Sequence changes in a minibinder against a Pseudomonas DUF2804 protein

The target was a DUF2804 domain-containing protein from Pseudomonas.

Target sequence: MSDRPLPCQLFQARVNGRALQVASVLGGLSLRPELRGPSRHWQWKVIASGRAGRKRAGIGLYFDPDLPLGRHELVGHPQIRVVYYDTPHGRGTLYHSQHLQSGVLTLLAADARRRCLQGCFEFGISAMGFQVSEGRFDLWPG

Starting binder sequence: MKLLRRIILTLGDEVEIEIWEDEETGDLVVIIRFSPDNVRTARIEKNDREALADVIDVALTIDGKEEYLEQLRQ

A model of the two together, with the target as the first chain:
Amino acid sequence: MSDRPLPCQLFQARVNGRALQVASVLGGLSLRPELRGPSRHWQWKVIASGRAGRKRAGIGLYFDPDLPLGRHELVGHPQIRVVYYDTPHGRGTLYHSQHLQSGVLTLLAADARRRCLQGCFEFGISAMGFQVSEGRFDLWPG
Amino acid sequence: MKLLRRIILTLGDEVEIEIWEDEETGDLVVIIRFSPDNVRTARIEKNDREALADVIDVALTIDGKEEYLEQLRQ
Repeated sequence: MSDRPLPCQLFQARVNGRALQVASVLGGLSLRPELRGPSRHWQWKVIASGRAGRKRAGIGLYFDPDLPLGRHELVGHPQIRVVYYDTPHGRGTLYHSQHLQSGVLTLLAADARRRCLQGCFEFGISAMGFQVSEGRFDLWPG
Repeated sequence: MKLLRRIILTLGDEVEIEIWEDEETGDLVVIIRFSPDNVRTARIEKNDREALADVIDVALTIDGKEEYLEQLRQ
């Protein structure tokens, strides 16, 4: 199975109440060769970037292909990882889900054969006053 | 701060990745330089290889350098 982006992509989120004006989305089933082990690991990947207000921002989601459909708590989840990109004071900073204090992913569809991936999400780091809300991704072939 | 590794990716424009250790905490500080004025940083708990890989993947992808990931495999 090749690591190719899905051709039809939707990504929505609010960052501290401001809509992410998405400039790019990359998503699909991805091979993670940097993670070594006795077996190859495929993971669903969705990475979006754009602007929330005047600031560049980005959101990355990774989860195992065997993650069941439905609601999952993000804090401490062994099969789901999140990266958030922000530019506080003009400096690009990446935060990882090891620092999340809240969050939920609801997986609605994940089918590698049909090339469909759909879900919604929210998460936050309350100590930093940071919240992503109304997150949604809907990726499928056109 | 102690430099652990410096990686240079040269598929096109040069991208530099440095991994430092904060000796007081053991955390990793990852610095990804796309140009002198375009730098991304992350702080990762020590021994979290998956988080390290995730922040590098997102940084390269957001800055349009996802094809550079192949060089990291080598």

All structures here were modeled, so every effect on binding is a prediction rather than a measurement.

1. The first round made T61S in the binder's first helix, and it scored far below the starting sequence. Threonine had rested against the target's L26 and I47. Serine traded those contacts for a hydrogen bond to the target's K45, apparently a poor return for losing a methyl group beside nonpolar side chains. The starting sequence remained the parent.

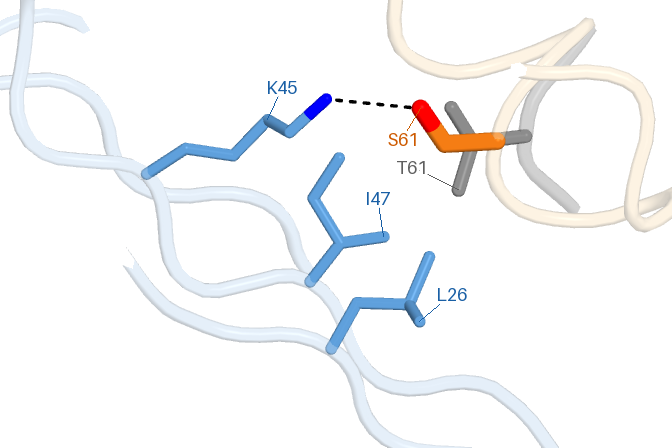
T61S with target residues L26, K45 and I47; in the close-ups, the old side chain is gray, the new one orange and the target's residues blue. Here and below, any dashes link polar atoms that lie close in one sampled model; some don't hold up in repeat predictions, and the text doesn't count them.

2. A53P, in the same helix, was predicted to impair binding severely. Alanine had touched the target's E34, whereas proline lay against R32 and P33. The binder shifted, and its fourth strand lost the backbone hydrogen bonds from T41 to the target's G92 and L94. Proline lacks the amide hydrogen a helix needs, so distortion was a plausible cause. The change was dropped.

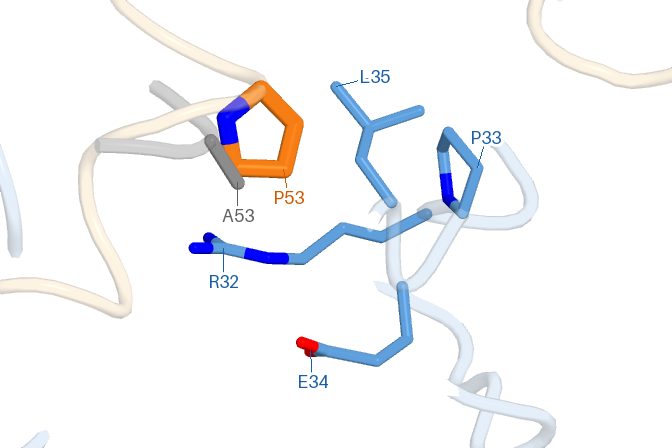
A53P with the target's R32, P33, E34 and L35.

3. E45K, in the loop after the binder's fourth strand, came out ahead in the prediction. Lysine kept glutamate's backbone hydrogen bond and close contact with the target's Q98, and also reached H99. That extra contact may have helped, as may removing a negative charge near the binder's acidic D48. This design became the parent sequence.

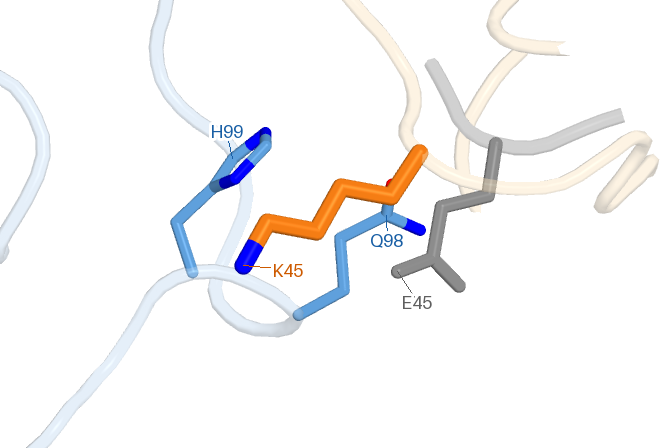
E45K with the target's Q98 and H99.

4. R43N and E50M together scored below the parent sequence and were discarded. On the binder's fourth strand, position 43 kept its backbone hydrogen bond to the target's H99. In the first helix, methionine lay against the target's L35 and R81 but could not reproduce glutamate's salt bridge to R81. Losing a polar partner for that arginine may have mattered, though the changes were not separated.

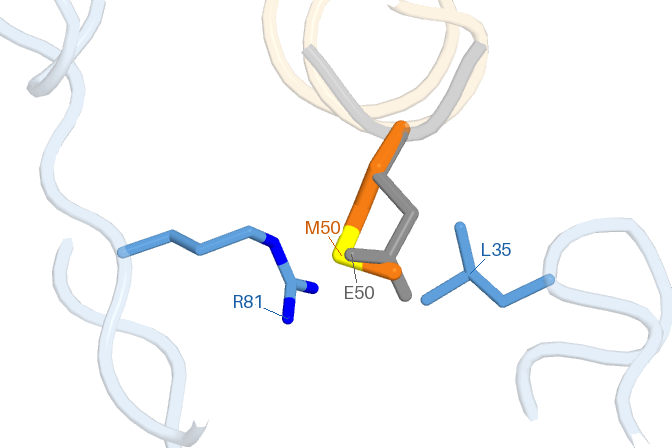
E50M with the target's L35 and R81.

5. The pairing of A53G with Q74L was predicted to diminish binding. Alanine in the parent had met the target's L35, while glycine only grazed R32 and E34. The terminal leucine gained a contact with E34, but the binder moved and lost backbone hydrogen bonds to the target's Q98 and H99. Glycine may have loosened the helix. Neither change was kept.

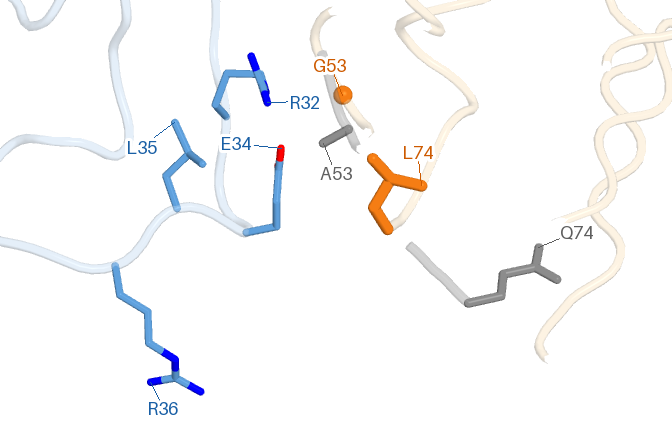
A53G and Q74L with the target's R32, E34, L35 and R36.

6. With A59V and I62Y, both in the first helix, the design came out far behind in the prediction. Position 59 lost its faint contact with the target's L94. Tyrosine preserved isoleucine's contacts with the target's S49 and Y85 and added a hydrogen bond to R56, yet the binder's T41 came away from G92. The added bulk may have disturbed the strand pairing, and the parent sequence stayed.

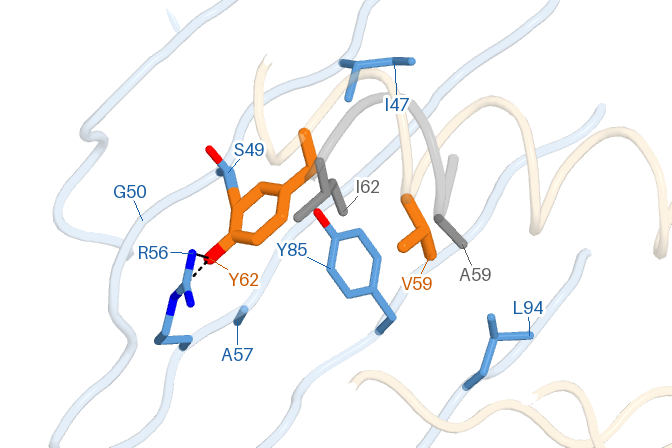
I62Y and A59V with the target's I47, S49, G50, R56, A57, Y85 and L94.

7. A51T with T61A scored far below the parent sequence and was set aside. Threonine at 51 sat against the target's H96, as alanine had. Position 61 exchanged its contact with I47 for a backbone hydrogen bond to S49, and the binder shifted, breaking T41's pairing with the target's G92 and L94. This fitted the first round's hint that position 61 needed threonine's bulk, although A51T could also have contributed.

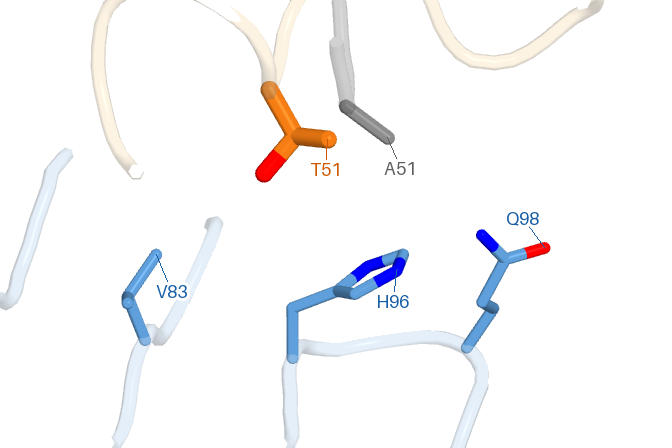
A51T with the target's V83, H96 and Q98.

8. K45Q plus A51L was predicted to impair binding greatly. Glutamine held on to the target's Q98 but no longer reached H99. Leucine spread from H96 to the target's R81 and Q98, while the binder's D54 lost its hydrogen bond and close fit with H96. A larger residue at 51 may thus have crowded out a useful neighbor. Both changes were dropped.

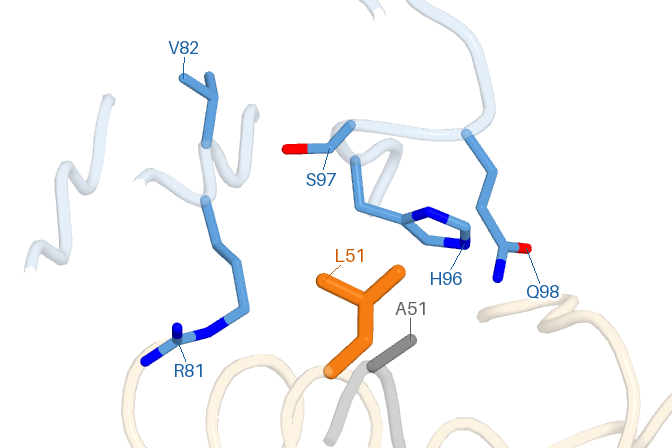
A51L with the target's R81, V82, H96, S97 and Q98.

9. A42D and L72W came out far behind in the prediction and were not retained. No reliable bound arrangement emerged, so there were no new contacts to interpret. In the parent, the fourth strand's A42 had nestled against the target's L94, an unfavorable setting for a charge. The second helix's L72 had made no consistent target contact, but tryptophan there could have upset the binder's fold.

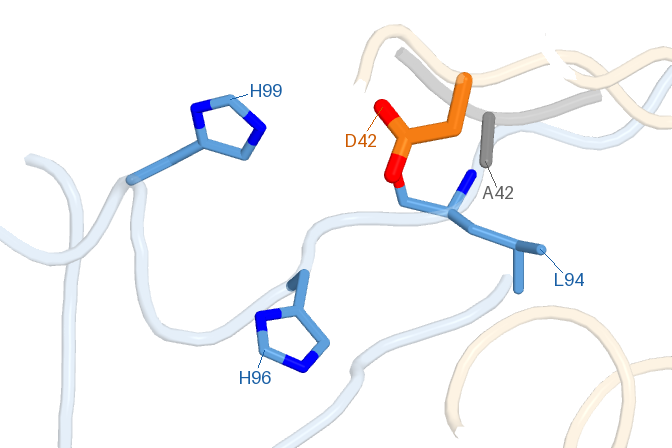
A42D with the target's L94, H96 and H99.

10. A42V combined with D57I also scored far below the parent sequence, which remained in place. Again, the model could not place the binder with confidence. D57, in the first helix, had formed a salt bridge with the target's K45 and a hydrogen bond with its Y62, neither of which an isoleucine side chain can make. Valine might also have been too bulky beside L94.

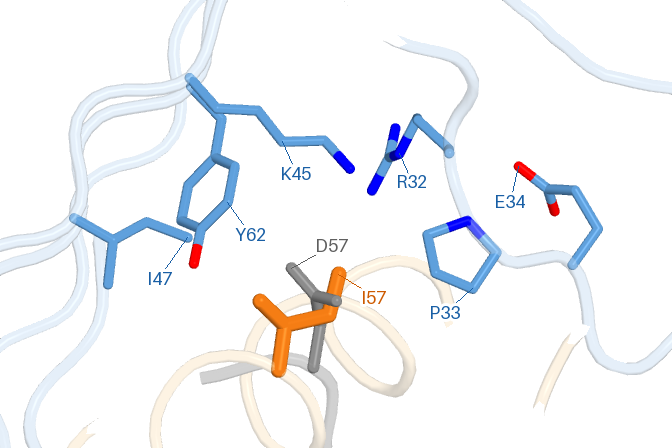
D57I with the target's R32, P33, E34, K45, I47 and Y62.

11. K45R and R73K scored about level with the parent sequence and were not adopted. Arginine at 45 gained a hydrogen bond to the backbone of the target's Q98 but lacked lysine's contact with H99. In the second helix, lysine at 73 leaned on the target's P33 as arginine had. Both swaps preserved positive charge, and the even result suggested that touching H99 was not essential.

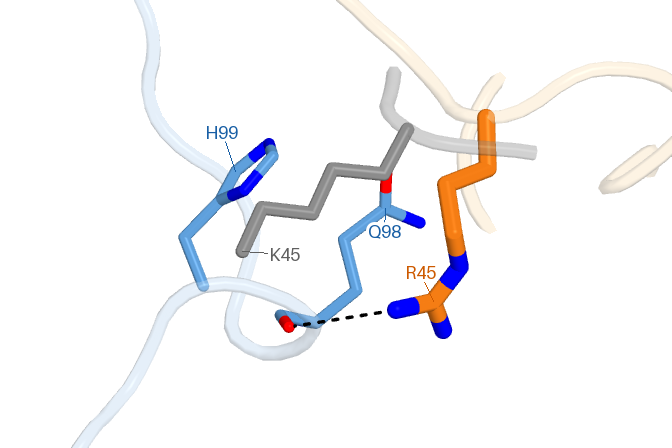
K45R with the target's Q98 and H99.

12. R40N together with R49D was predicted to improve binding. On the fourth strand, the binder's R40 had sat near the target's R56, a likely source of repulsion. Asparagine removed that charge, kept the hydrogen bond to Y85 and touched G92, while the binder's V39 gained a backbone pairing with G92. Position 49, previously without a regular contact, now brushed the target's R36. Both changes plausibly suited this arginine-rich surface, and both entered the parent sequence.

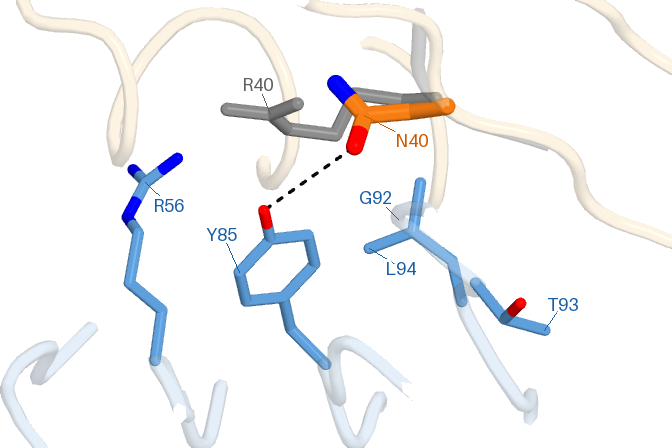
R40N with the target's R56, Y85, G92, T93 and L94.

13. E50R with V58F left predicted binding roughly unchanged. Arginine replaced the salt bridge to the target's R81 with a like-charge encounter, but hydrogen-bonded to the backbone of P78. In the first helix, phenylalanine covered more of the target's sheet than valine had, extending to G58, I59, G60 and Y85, while the binder's V55 lost touch with V83 and L94. Gains and losses may have canceled. The parent sequence was retained.

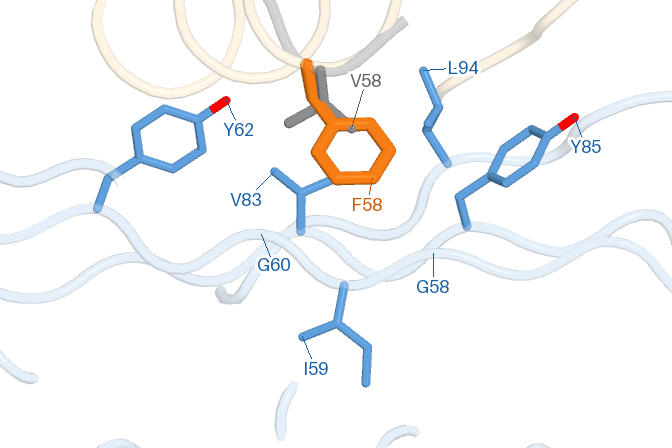
V58F with the target's G58, I59, G60, Y62, V83, Y85 and L94.

14. N40Q scored about the same as the parent sequence and was not carried forward. Glutamine rested on the target's Y85 without asparagine's hydrogen bond. The binder's V39 lost its pairing with G92, while its D63 gained a salt bridge to the target's R56. Either neutral amide seemed acceptable at 40, consistent with charge mattering more there than a particular hydrogen bond.

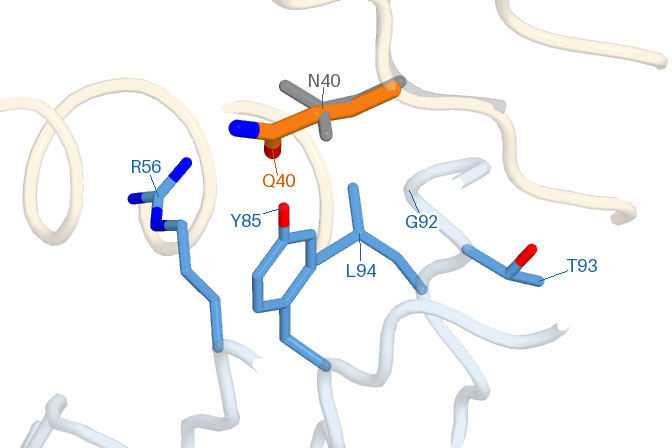
N40Q with the target's R56, Y85, G92, T93 and L94.

15. E50Q and D63N, both in the first helix, were predicted to boost binding. Glutamine gave up the salt bridge but hydrogen-bonded to the target's R81, Q43 and the backbone of S39. An amide both donates and accepts hydrogen bonds, which may explain that fit. Asparagine at 63 formed a hydrogen bond to the target's R56, where the parent's aspartate had lacked a lasting contact. The pair shared the credit and gave the new parent sequence.

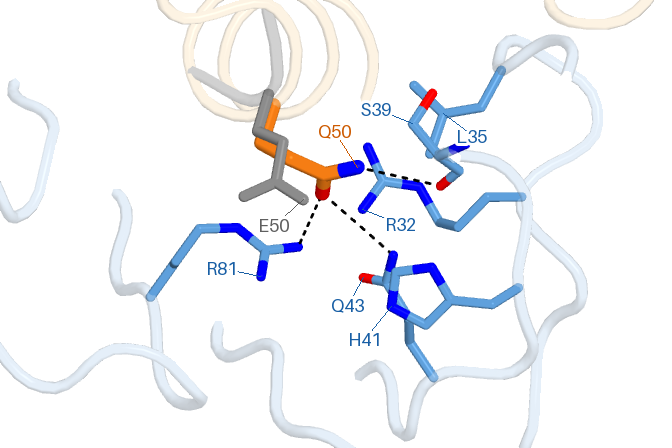
E50Q with the target's R32, L35, S39, H41, Q43 and R81.

16. V39N with N63G came out behind in the prediction and was discarded. Position 39 kept its backbone pairing with the target's G92, but glycine forfeited the hydrogen bond to R56. The binder's Q50 also lost its bonds to the target's S39 and Q43. This was consistent with those polar contacts being useful, though replacing a good strand former like valine might also have carried a cost.

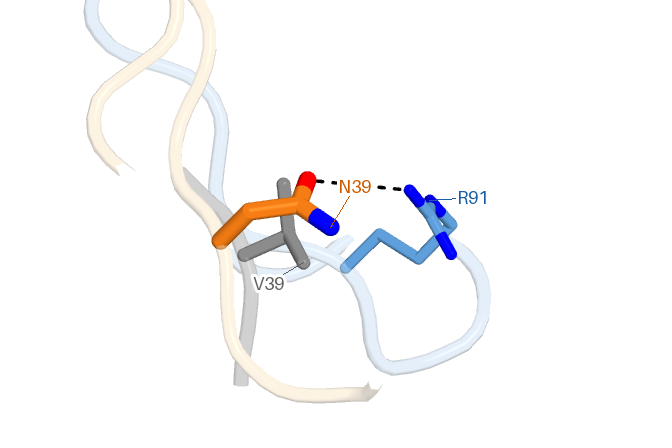
V39N with the target's R91.

The best design overall came from round 15 and carried R40N, E45K, R49D, E50Q and D63N. It scored far above the start, with a confidently modeled interface.

Final binder sequence: MKLLRRIILTLGDEVEIEIWEDEETGDLVVIIRFSPDNVNTARIKKNDDQALADVIDVALTINGKEEYLEQLRQ

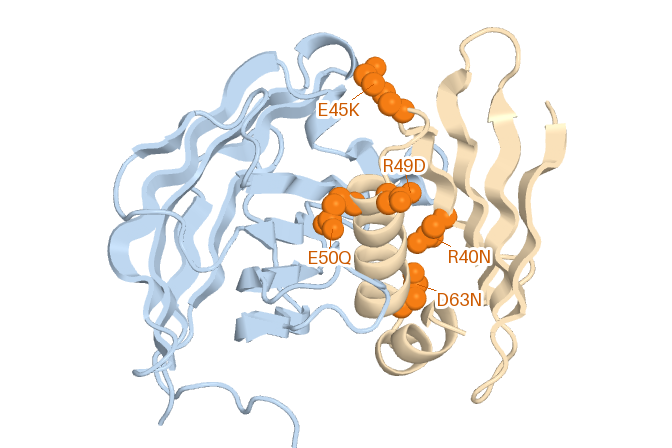
The final complex, with the target in pale blue, the binder in pale orange and side chains that differ from the start as orange spheres.

For this target, the predictions favored a binder strand paired through V39 and T41 with the target's G92 and L94, alongside a helix lying across the sheet. The binder's nonpolar V55, V58 and I62, together with T61, covered a patch formed by the target's L26, I47, Y62, V83, Y85 and L94. Its acidic D54 and D57 met the target's R32, R81 and K45, although D54 was never varied.

Around that core, the predictions favored a neutral amide at binder position 40, a basic residue at 45 beside the target's Q98, and amides at 50 and 63 facing its R81 and R56. They disfavored serine at 61 and proline at 53. With less certainty, since these changes came in pairs, they also argued against enlarging the alanines at 42 and 51, removing the acid at 57, or placing glycine at 53 or 63. Added contacts did not ensure a better prediction, particularly when the strand pairing was lost.